# Minibinder design against a YbaK/EbsC family protein from Micromonospora

Target sequence: MTHSRDAVPTPMRILDRAGATYAVATHRAIRTSDDVAALLDFPVTRSVKTLAFQGPPDTVVLAVLPGPARLDYRGLAEAVGTSRSRLRPADPAVLDALDMEPGGASPLTDADGVITVFDVAVAGMGPVYCGSGRNDRTLQVDGRDLLRLARNPREAPITRAAD

Starting binder sequence: MKIKEYKITVLKVKEGGYIIKVEDPKNKKPYKFELRKYSNRIDLTPLNPEDFSPKIVSLIFRYFDIDRKILPKPKVKEVIVEVEEE

Predicted complex (target, then binder):
Amino acid sequence: MTHSRDAVPTPMRILDRAGATYAVATHRAIRTSDDVAALLDFPVTRSVKTLAFQGPPDTVVLAVLPGPARLDYRGLAEAVGTSRSRLRPADPAVLDALDMEPGGASPLTDADGVITVFDVAVAGMGPVYCGSGRNDRTLQVDGRDLLRLARNPREAPITRAAD
Amino acid sequence: MKIKEYKITVLKVKEGGYIIKVEDPKNKKPYKFELRKYSNRIDLTPLNPEDFSPKIVSLIFRYFDIDRKILPKPKVKEVIVEVEEE
């Protein structure tokens, strides 16, 4: 699903309204899993990835963690007060309702019913690359600002060691 | 550990921004971008979308620090940026 390119993405509107400092890089569209891996090619700065889940009742969970890290699903479930089996990857329609394209998921939303769980590392990473809601634009935002401006933010250890 | 020197050249001054060229010592084809500055953000757009390089983008954002509002002065056409690499 493709959004109008004339509309200002919701994450940018949130940052602008708050007067937060950020940068925007336009790039080729991120459409495949190989393209998502390209986000780890920002070698002089840190990146975060945002993974979206649905949980009961009618809750959307955004997990925000360092790009190379692997998600600890149990840790995420504990942080939101549910069981691992009740969290499912978000349907595409849920992302669309958040003004987010596939490949453009962002830590920032103004939607109700969202819990945003940051891995404990993110706030201390300084400027990080993160999703803009669009698959052809990436934001650089201080991790503290992401935490401050996120909807219903929580911090938890949600990463796990590689197997 | 080596220090790499990147050269940033201002090709054109525009209202609210610059057209810049970045030369990577390993890459013969330079990167060209439009950089626009707003009160709270910097936008960086490659002139050729196929020339995407996260490393070069990160270098540019490090040099053009929005909080300091440091942009090359209109008469300064070249800047050498030294980056330590491991």
């Amino acid at each position: 699903m493709t959004h109008s390119r004339d509309a200002v993405p919701t994450p940018m509107r949130i940052l602008d309204r708050a007067g937060a400092t950020y940068a925007v890089a336009t790039h080729r569209a991120i459409r495949t899993s190989d393209d998502v891996a390209a986000l780890l090619d920002f070698p002089v700065t840190r990146s975060v990835k945002t993974l979206a889940f649905q949980g009961p009742p009618d809750t959307v969970v955004l997990a925000v963690l360092p790009g190379p890290a692997r998600l600890d699903y149990r840790g995420l479930a504990e942080a939101v007060g549910t069981s691992r089996s009740r969290l499912r990857p978000a349907d595409p329609a849920v992302l669309d309702a958040l003004d987010m394209e596939p490949g453009g998921a962002s830590p920032l939303t103004d939607a109700d019913g969202v819990i945003t769980v940051f891995d404990v590392a993110v706030a201390g990473m300084g400027p990080v690359y993160c999703g803009s809601g669009r698959n052809d634009r990436t934001l650089q935002v201080d991790g503290r600002d992401l935490l401050r401006l996120a909807r219903n933010p929580r911090e938890a250890p949600i990463t796990r060691a590689a197997d | 550990m080596k220090i790499k020197e990147y050269k940033i050249t201002v090709l054109k001054v525009k209202e609210g921004g610059y057209i810049i060229k970045v030369e990577d010592p390993k890459n013969k084809k330079p990167y060209k971008f439009e950089l626009r500055k707003y009160s709270n953000r910097i936008d960086l757009t490659p002139l050729n979308p196929e020339d995407f390089s996260p490393k070069i983008v990160s270098l540019i954002f490090r040099y053009f620090d929005i909080d300091r509002k440091i942009l090359p002065k209109p008469k300064v056409k070249e800047v050498i940026v030294e980056v330590e690499e491991e």

All structures and binding effects here were predicted by a model, and experiments might show something different.

## The fourth strand and the loop leading to the first helix

Step 1 combined the binder mutations Asp43Ala and Phe52Leu, and the calculation strongly disfavored the pair. In the starting design, which served as the first template, Asp43 on the fourth strand only grazed target Val24, while Phe52 in the following loop rested against target His27 and Phe42. The variant could not be placed reliably on the target, and neither mutation could be blamed individually.

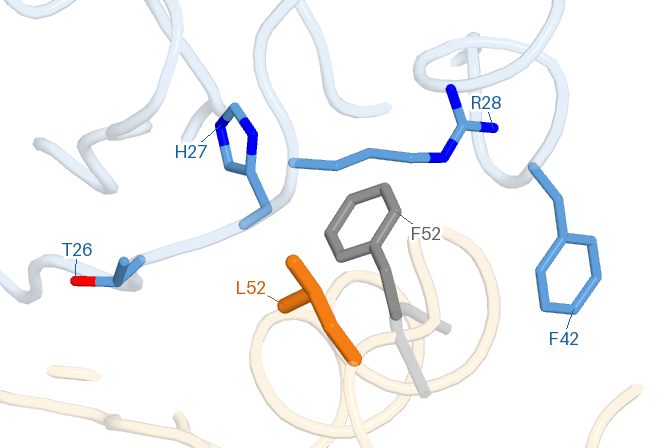
Phe52Leu near target Thr26, His27, Arg28 and Phe42, with the old side chain in gray, the new one in orange and target residues in blue. Only one of the repeated predictions is pictured each time, with dashes for its possible hydrogen bonds; the text follows the consensus of the predictions, so the two can differ.

Step 2 tried Phe52Met alone, and predicted affinity decreased sharply. Methionine lay against target Thr26 and His27 and made a backbone hydrogen bond to target Arg28, but no longer reached target Phe42. In the binder's first helix, Ser58 also lost its hydrogen bond to target Tyr129. A flexible chain was probably a poor substitute for a flat ring between two aromatic target residues.

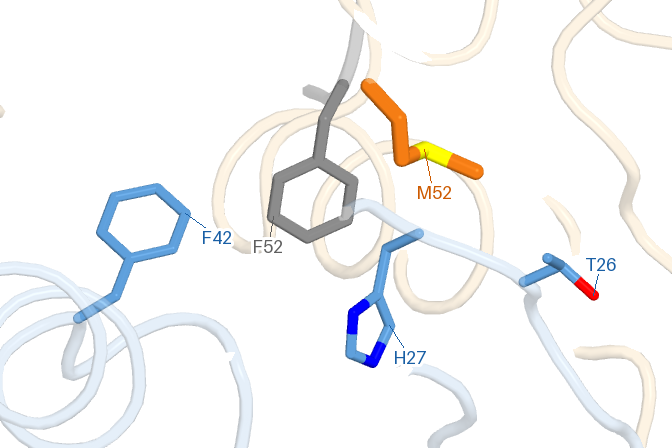
Phe52Met with target Thr26, His27 and Phe42.

## The start of the helix and the strand pairing

Pro54Gly, in step 3, was predicted to improve binding and became the template. Proline, at the start of the helix, had leaned on target Asp41 and Phe42. Glycine instead made backbone hydrogen bonds with target Leu39 and Asp41. Nearby, binder Ser53 gained a hydrogen bond to target Asp41, and binder Glu50 a salt bridge with target Arg28. Removing the proline ring freed a backbone NH and probably let the helix sit closer to this target loop.

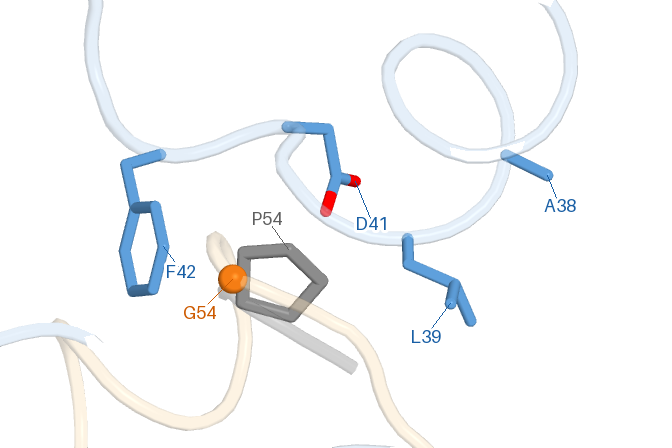
Pro54Gly with target Ala38, Leu39, Asp41 and Phe42.

Step 4 introduced Leu44Arg, which was heavily disfavored by the calculation. Binder Leu44 had formed backbone hydrogen bonds with target Val24 and Thr26, part of an edge-to-edge pairing of strands between the two proteins. With arginine, no dependable binding arrangement emerged. Since the original bonds used only the backbone, the long, charged side chain may have disturbed the packing that held the strand in place.

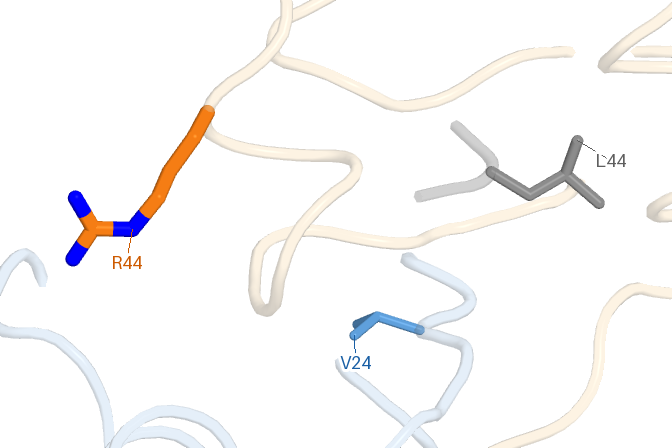
Leu44Arg, laid onto the template's pose, beside target Val24.

With Gly54Glu in step 5, predicted affinity fell steeply. Glutamate touched target Leu40, Asp41 and Tyr129, but the backbone hydrogen bonds of glycine disappeared, as did the backbone pairing between binder Lys55 and target Asp41. The new side chain probably crowded a close approach while bringing a negative charge next to an aspartate.

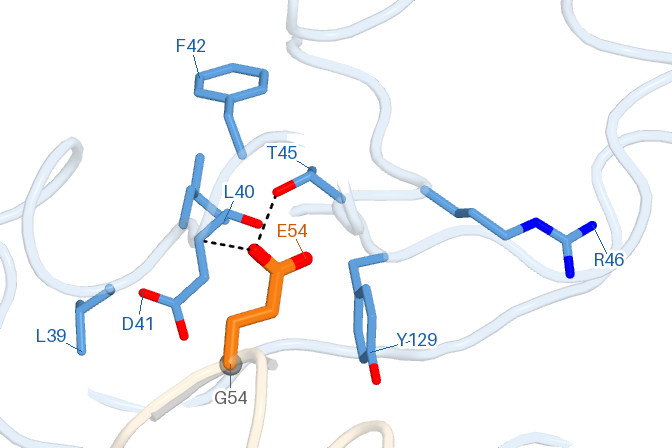
Gly54Glu among target Leu39, Leu40, Asp41, Phe42, Arg46 and Tyr129.

## The strand near target Asp16 and the face of the helix

Step 6 paired Arg41Ile with Lys55Trp and left predicted affinity essentially unchanged, so the template was kept. Binder Arg41 had lain across target Met12 and Tyr22 and formed a salt bridge with target Asp16; isoleucine retained only the Tyr22 contact. Trp55 preserved the backbone bonds to target Asp41 and added contact with target Pro43. Either the salt bridge mattered little or the tryptophan made up for its loss.

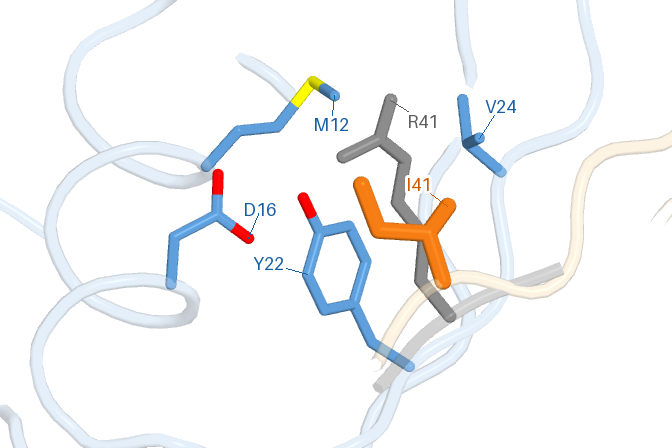
Arg41Ile with target Met12, Asp16, Tyr22 and Val24.

In step 7, Arg41Glu was predicted to impair binding severely. The calculation found no trustworthy placement for this variant. The mutation reversed the charge of the residue that had paired with target Asp16, so repulsion between the two acids was a likely cause. A negative charge here appeared to cost much more than the absence of a positive one.

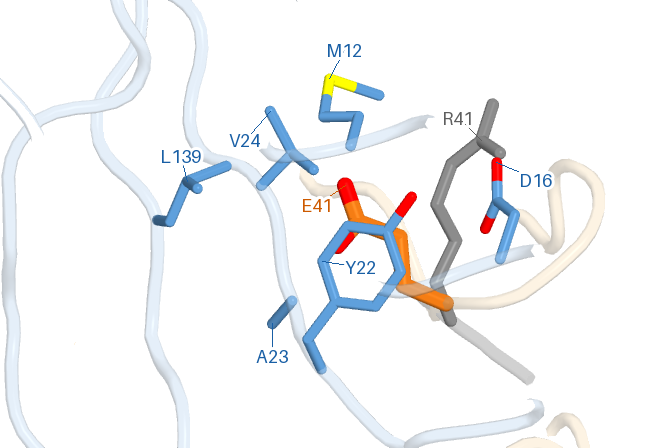
Arg41Glu, laid onto the template's pose, near target Met12, Asp16, Tyr22 and Val24.

The calculation neither favored nor disfavored step 8, Arg41Lys with Phe61Tyr, and the template stayed. Despite its positive charge, lysine lost the salt bridge to target Asp16 and the contact with target Met12, keeping only target Tyr22. On the helix, Tyr61 covered target Ala23, Tyr129 and Gln140 as phenylalanine had, with no new hydrogen bond from its hydroxyl. This again suggested that the salt bridge was dispensable.

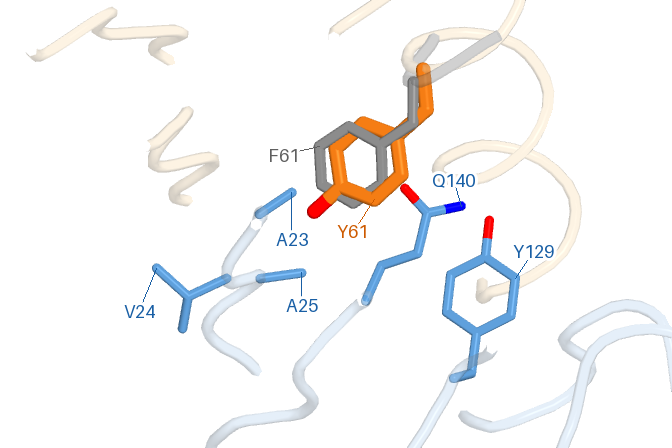
Phe61Tyr with target Ala23, Val24, Ala25, Tyr129 and Gln140.

Predicted affinity decreased in step 9, which combined Val57Trp and Ile66Leu. Binder Val57 had touched only target Phe42, whereas tryptophan also spread over target Ala23, Val24, Ala25, Tyr129 and Gln140. However, binder Leu44 lost its backbone bond with target Thr26, binder Phe61 lost contact with target Tyr129, and Leu66 did not maintain isoleucine's contact with target Thr21. The bulky ring may have displaced its neighbors, although the two mutations were not separated.

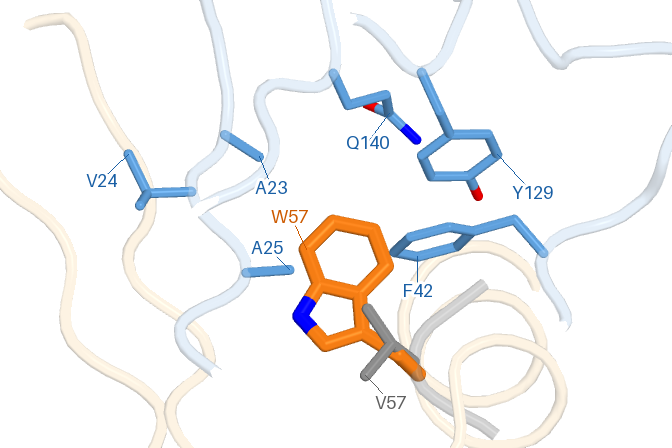
Val57Trp with target Ala23, Val24, Ala25, Phe42, Tyr129 and Gln140.

## The paired strand and the target loop around Asp41

Ile42Lys, in step 10, brought a large drop in predicted affinity. Binder Ile42 had sat in the middle of the strand pairing, its backbone hydrogen-bonded to target Tyr22 and Val24. The lysine variant had no well-defined position on the target. As at binder position 44, a charge may have been hard to accommodate where a hydrophobic side chain had supported the strand.

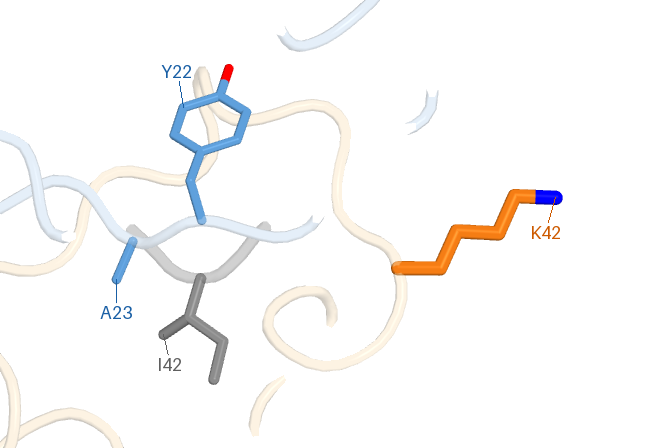
Ile42Lys, laid onto the template's pose, beside target Tyr22 and Ala23.

Step 11 made Leu44Met and Ser53Tyr together and was disfavored by the calculation. Met44 kept the backbone pairing with target Val24 and Thr26. Tyr53 only brushed target Leu40 and Asp41, giving up serine's hydrogen bond to the latter. Binder Gly54 and Lys55 also lost backbone hydrogen bonds to that aspartate, though Lys55 gained a salt bridge with it. The losses clustered around the tyrosine, making it the likelier cause, but it was not tested alone.

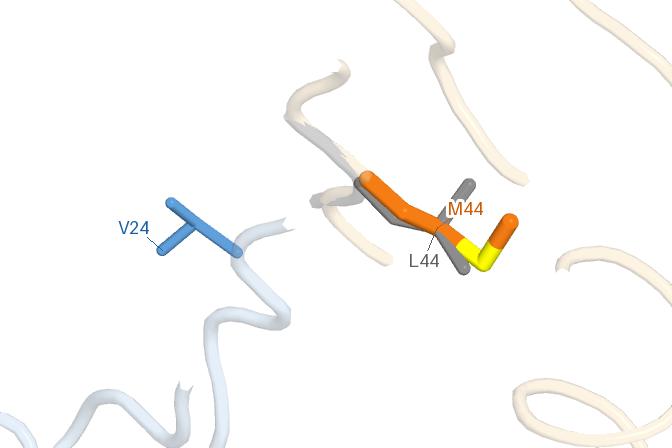
Leu44Met beside target Val24.

For step 12, Phe52Trp with Ser58Asp, predicted affinity increased, and both mutations entered the template. Trp52 kept the ring contacts with target Thr26, His27 and Phe42, gave up those with target Ala25 and Leu39, and added a hydrogen bond to the backbone of target Leu40. Asp58 stayed against target Pro43 and Tyr129, hydrogen-bonded to that tyrosine and formed a salt bridge with target Arg46.

The surrounding bonds shifted too. Binder Gly54 paired with the backbone of target Leu40 and binder Lys55 formed a salt bridge with target Asp41, while both lost a backbone hydrogen bond to that aspartate. The salt bridge from binder Glu50 to target Arg28 also disappeared. Each new side chain offered a plausible benefit, and this step could not divide the credit.

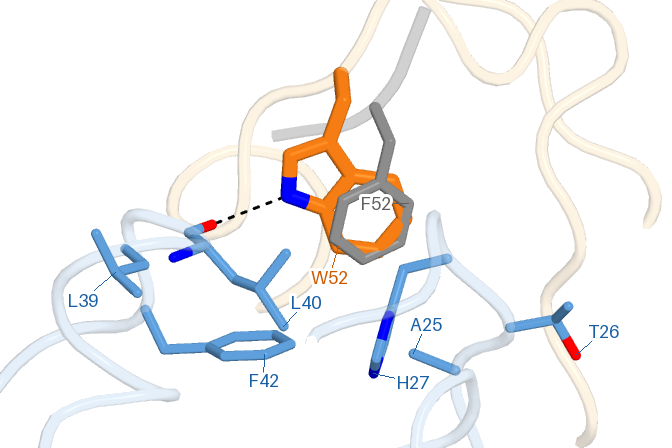
Phe52Trp with target Ala25, Thr26, His27, Leu39, Leu40 and Phe42.

Step 13, Ile42Trp, made no appreciable difference to predicted binding and was not carried forward. The backbone bonds with target Tyr22 and Val24 survived. Elsewhere, binder Asp67 gained contact with target Pro127 and binder Thr45 lost contact with target Thr26. Set beside the lysine result, this suggested that binder position 42 tolerated hydrophobic bulk much better than positive charge.

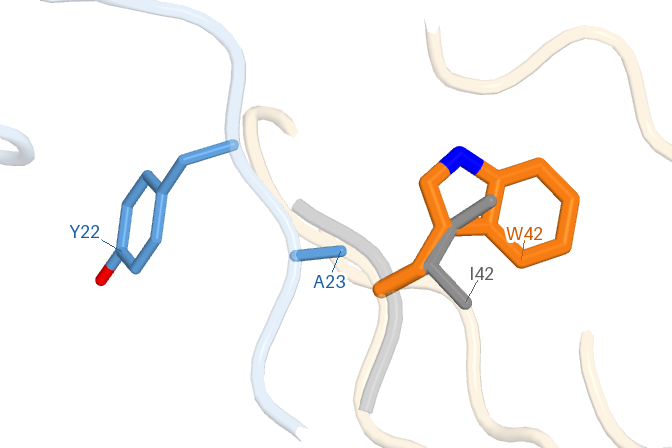
Ile42Trp beside target Tyr22 and Ala23.

## Binder loops, the strand's end and the helix

Lys28Gly, in step 14, had no clear effect on predicted affinity, and the template was retained. This binder loop position made no lasting contact with the target as either lysine or glycine, which fitted the neutral result.

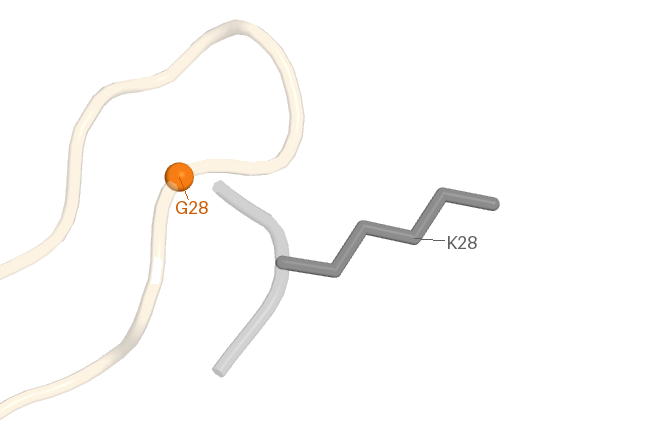
Lys28Gly, with the old binder laid onto the new pose and no target residue close enough to draw.

In step 15, Pro46Leu was predicted to impair binding. At this end of the binder's fourth strand, proline and leucine both made only glancing contact with target Thr26, so the contacts did not explain the result. Proline's rigidity may have helped shape the loop that followed.

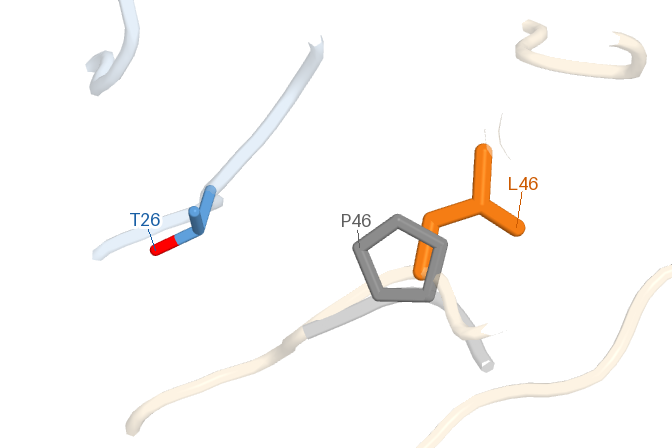
Pro46Leu beside target Thr26.

Step 16 restored the original serine through Asp58Ser, and the calculation disfavored it. Serine still touched target Pro43 and hydrogen-bonded to target Tyr129, but the salt bridge with target Arg46 was gone. Binder Trp52 moved its hydrogen bond from the backbone of target Leu40 to that of Leu39, and binder Ser53 and Gly54 lost their bonds to target Asp41 and Leu40, respectively. This isolated a predicted contribution from Asp58 in the presence of Trp52, probably through a charge pair that also steadied the neighboring contacts.

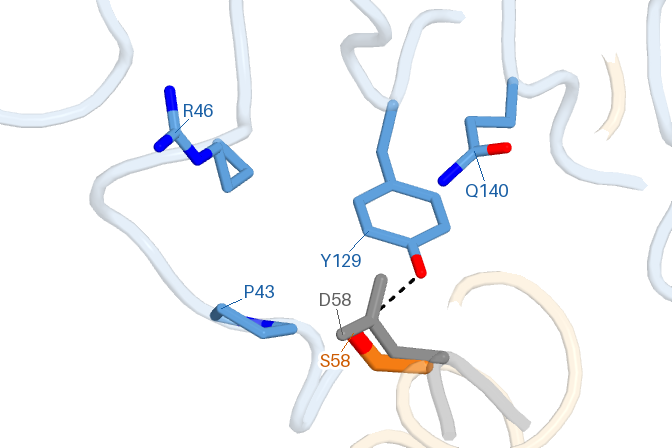
Asp58Ser with target Pro43, Arg46, Tyr129 and Gln140.

Predicted affinity held about level with Arg68Trp in step 17, and the mutation was not kept. In the loop after the binder's helix, arginine had only skimmed target Thr21, and tryptophan made no persistent target contact. The larger hydrophobic surface apparently found no partner.

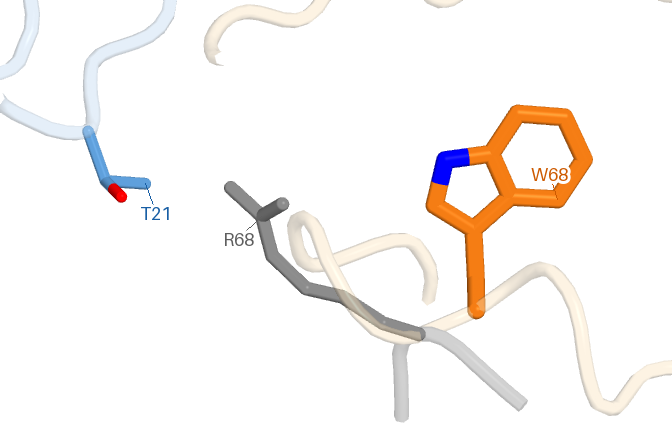
Arg68Trp near target Thr21.

## The final design and what the target wants

The best design was the template from step 12, carrying Pro54Gly, Phe52Trp and Ser58Asp. It was strongly favored over the start by the calculation, and its interface was predicted with confidence.

Final binder sequence: MKIKEYKITVLKVKEGGYIIKVEDPKNKKPYKFELRKYSNRIDLTPLNPEDWSGKIVDLIFRYFDIDRKILPKPKVKEVIVEVEEE

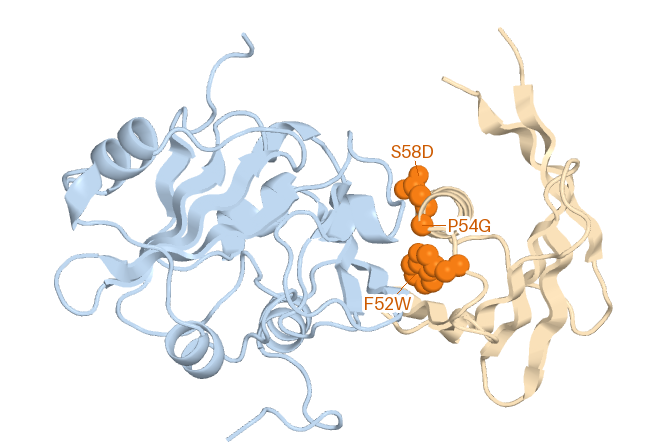
The whole final complex, with the target in pale blue, the binder in pale orange and the side chains that differ from the start as orange spheres.

The predictions favored a binder that paired a strand with target Tyr22, Val24 and Thr26 through the backbones of Asn40, Ile42 and Leu44. Binder positions 42 and 44 were best kept hydrophobic, and position 46 as proline. Binder position 41 seemed to accept arginine, lysine or isoleucine near target Asp16.

Around the target loop from Leu40 to Arg46, the predictions favored an aromatic ring at binder position 52 against target His27 and Phe42, glycine at 54 for a close backbone approach, and aspartate at 58 to meet target Arg46 and Tyr129. Less firmly, they supported a small hydrogen-bonding residue at binder position 53, a compact hydrophobic one at 57, and phenylalanine or tyrosine at 61 over target Ala23, Tyr129 and Gln140.

The clearest things to avoid, by the same predictions, were positive charges at binder positions 42 and 44, glutamate at 41 or 54 near the target's aspartates, and a flexible chain in place of the ring at 52.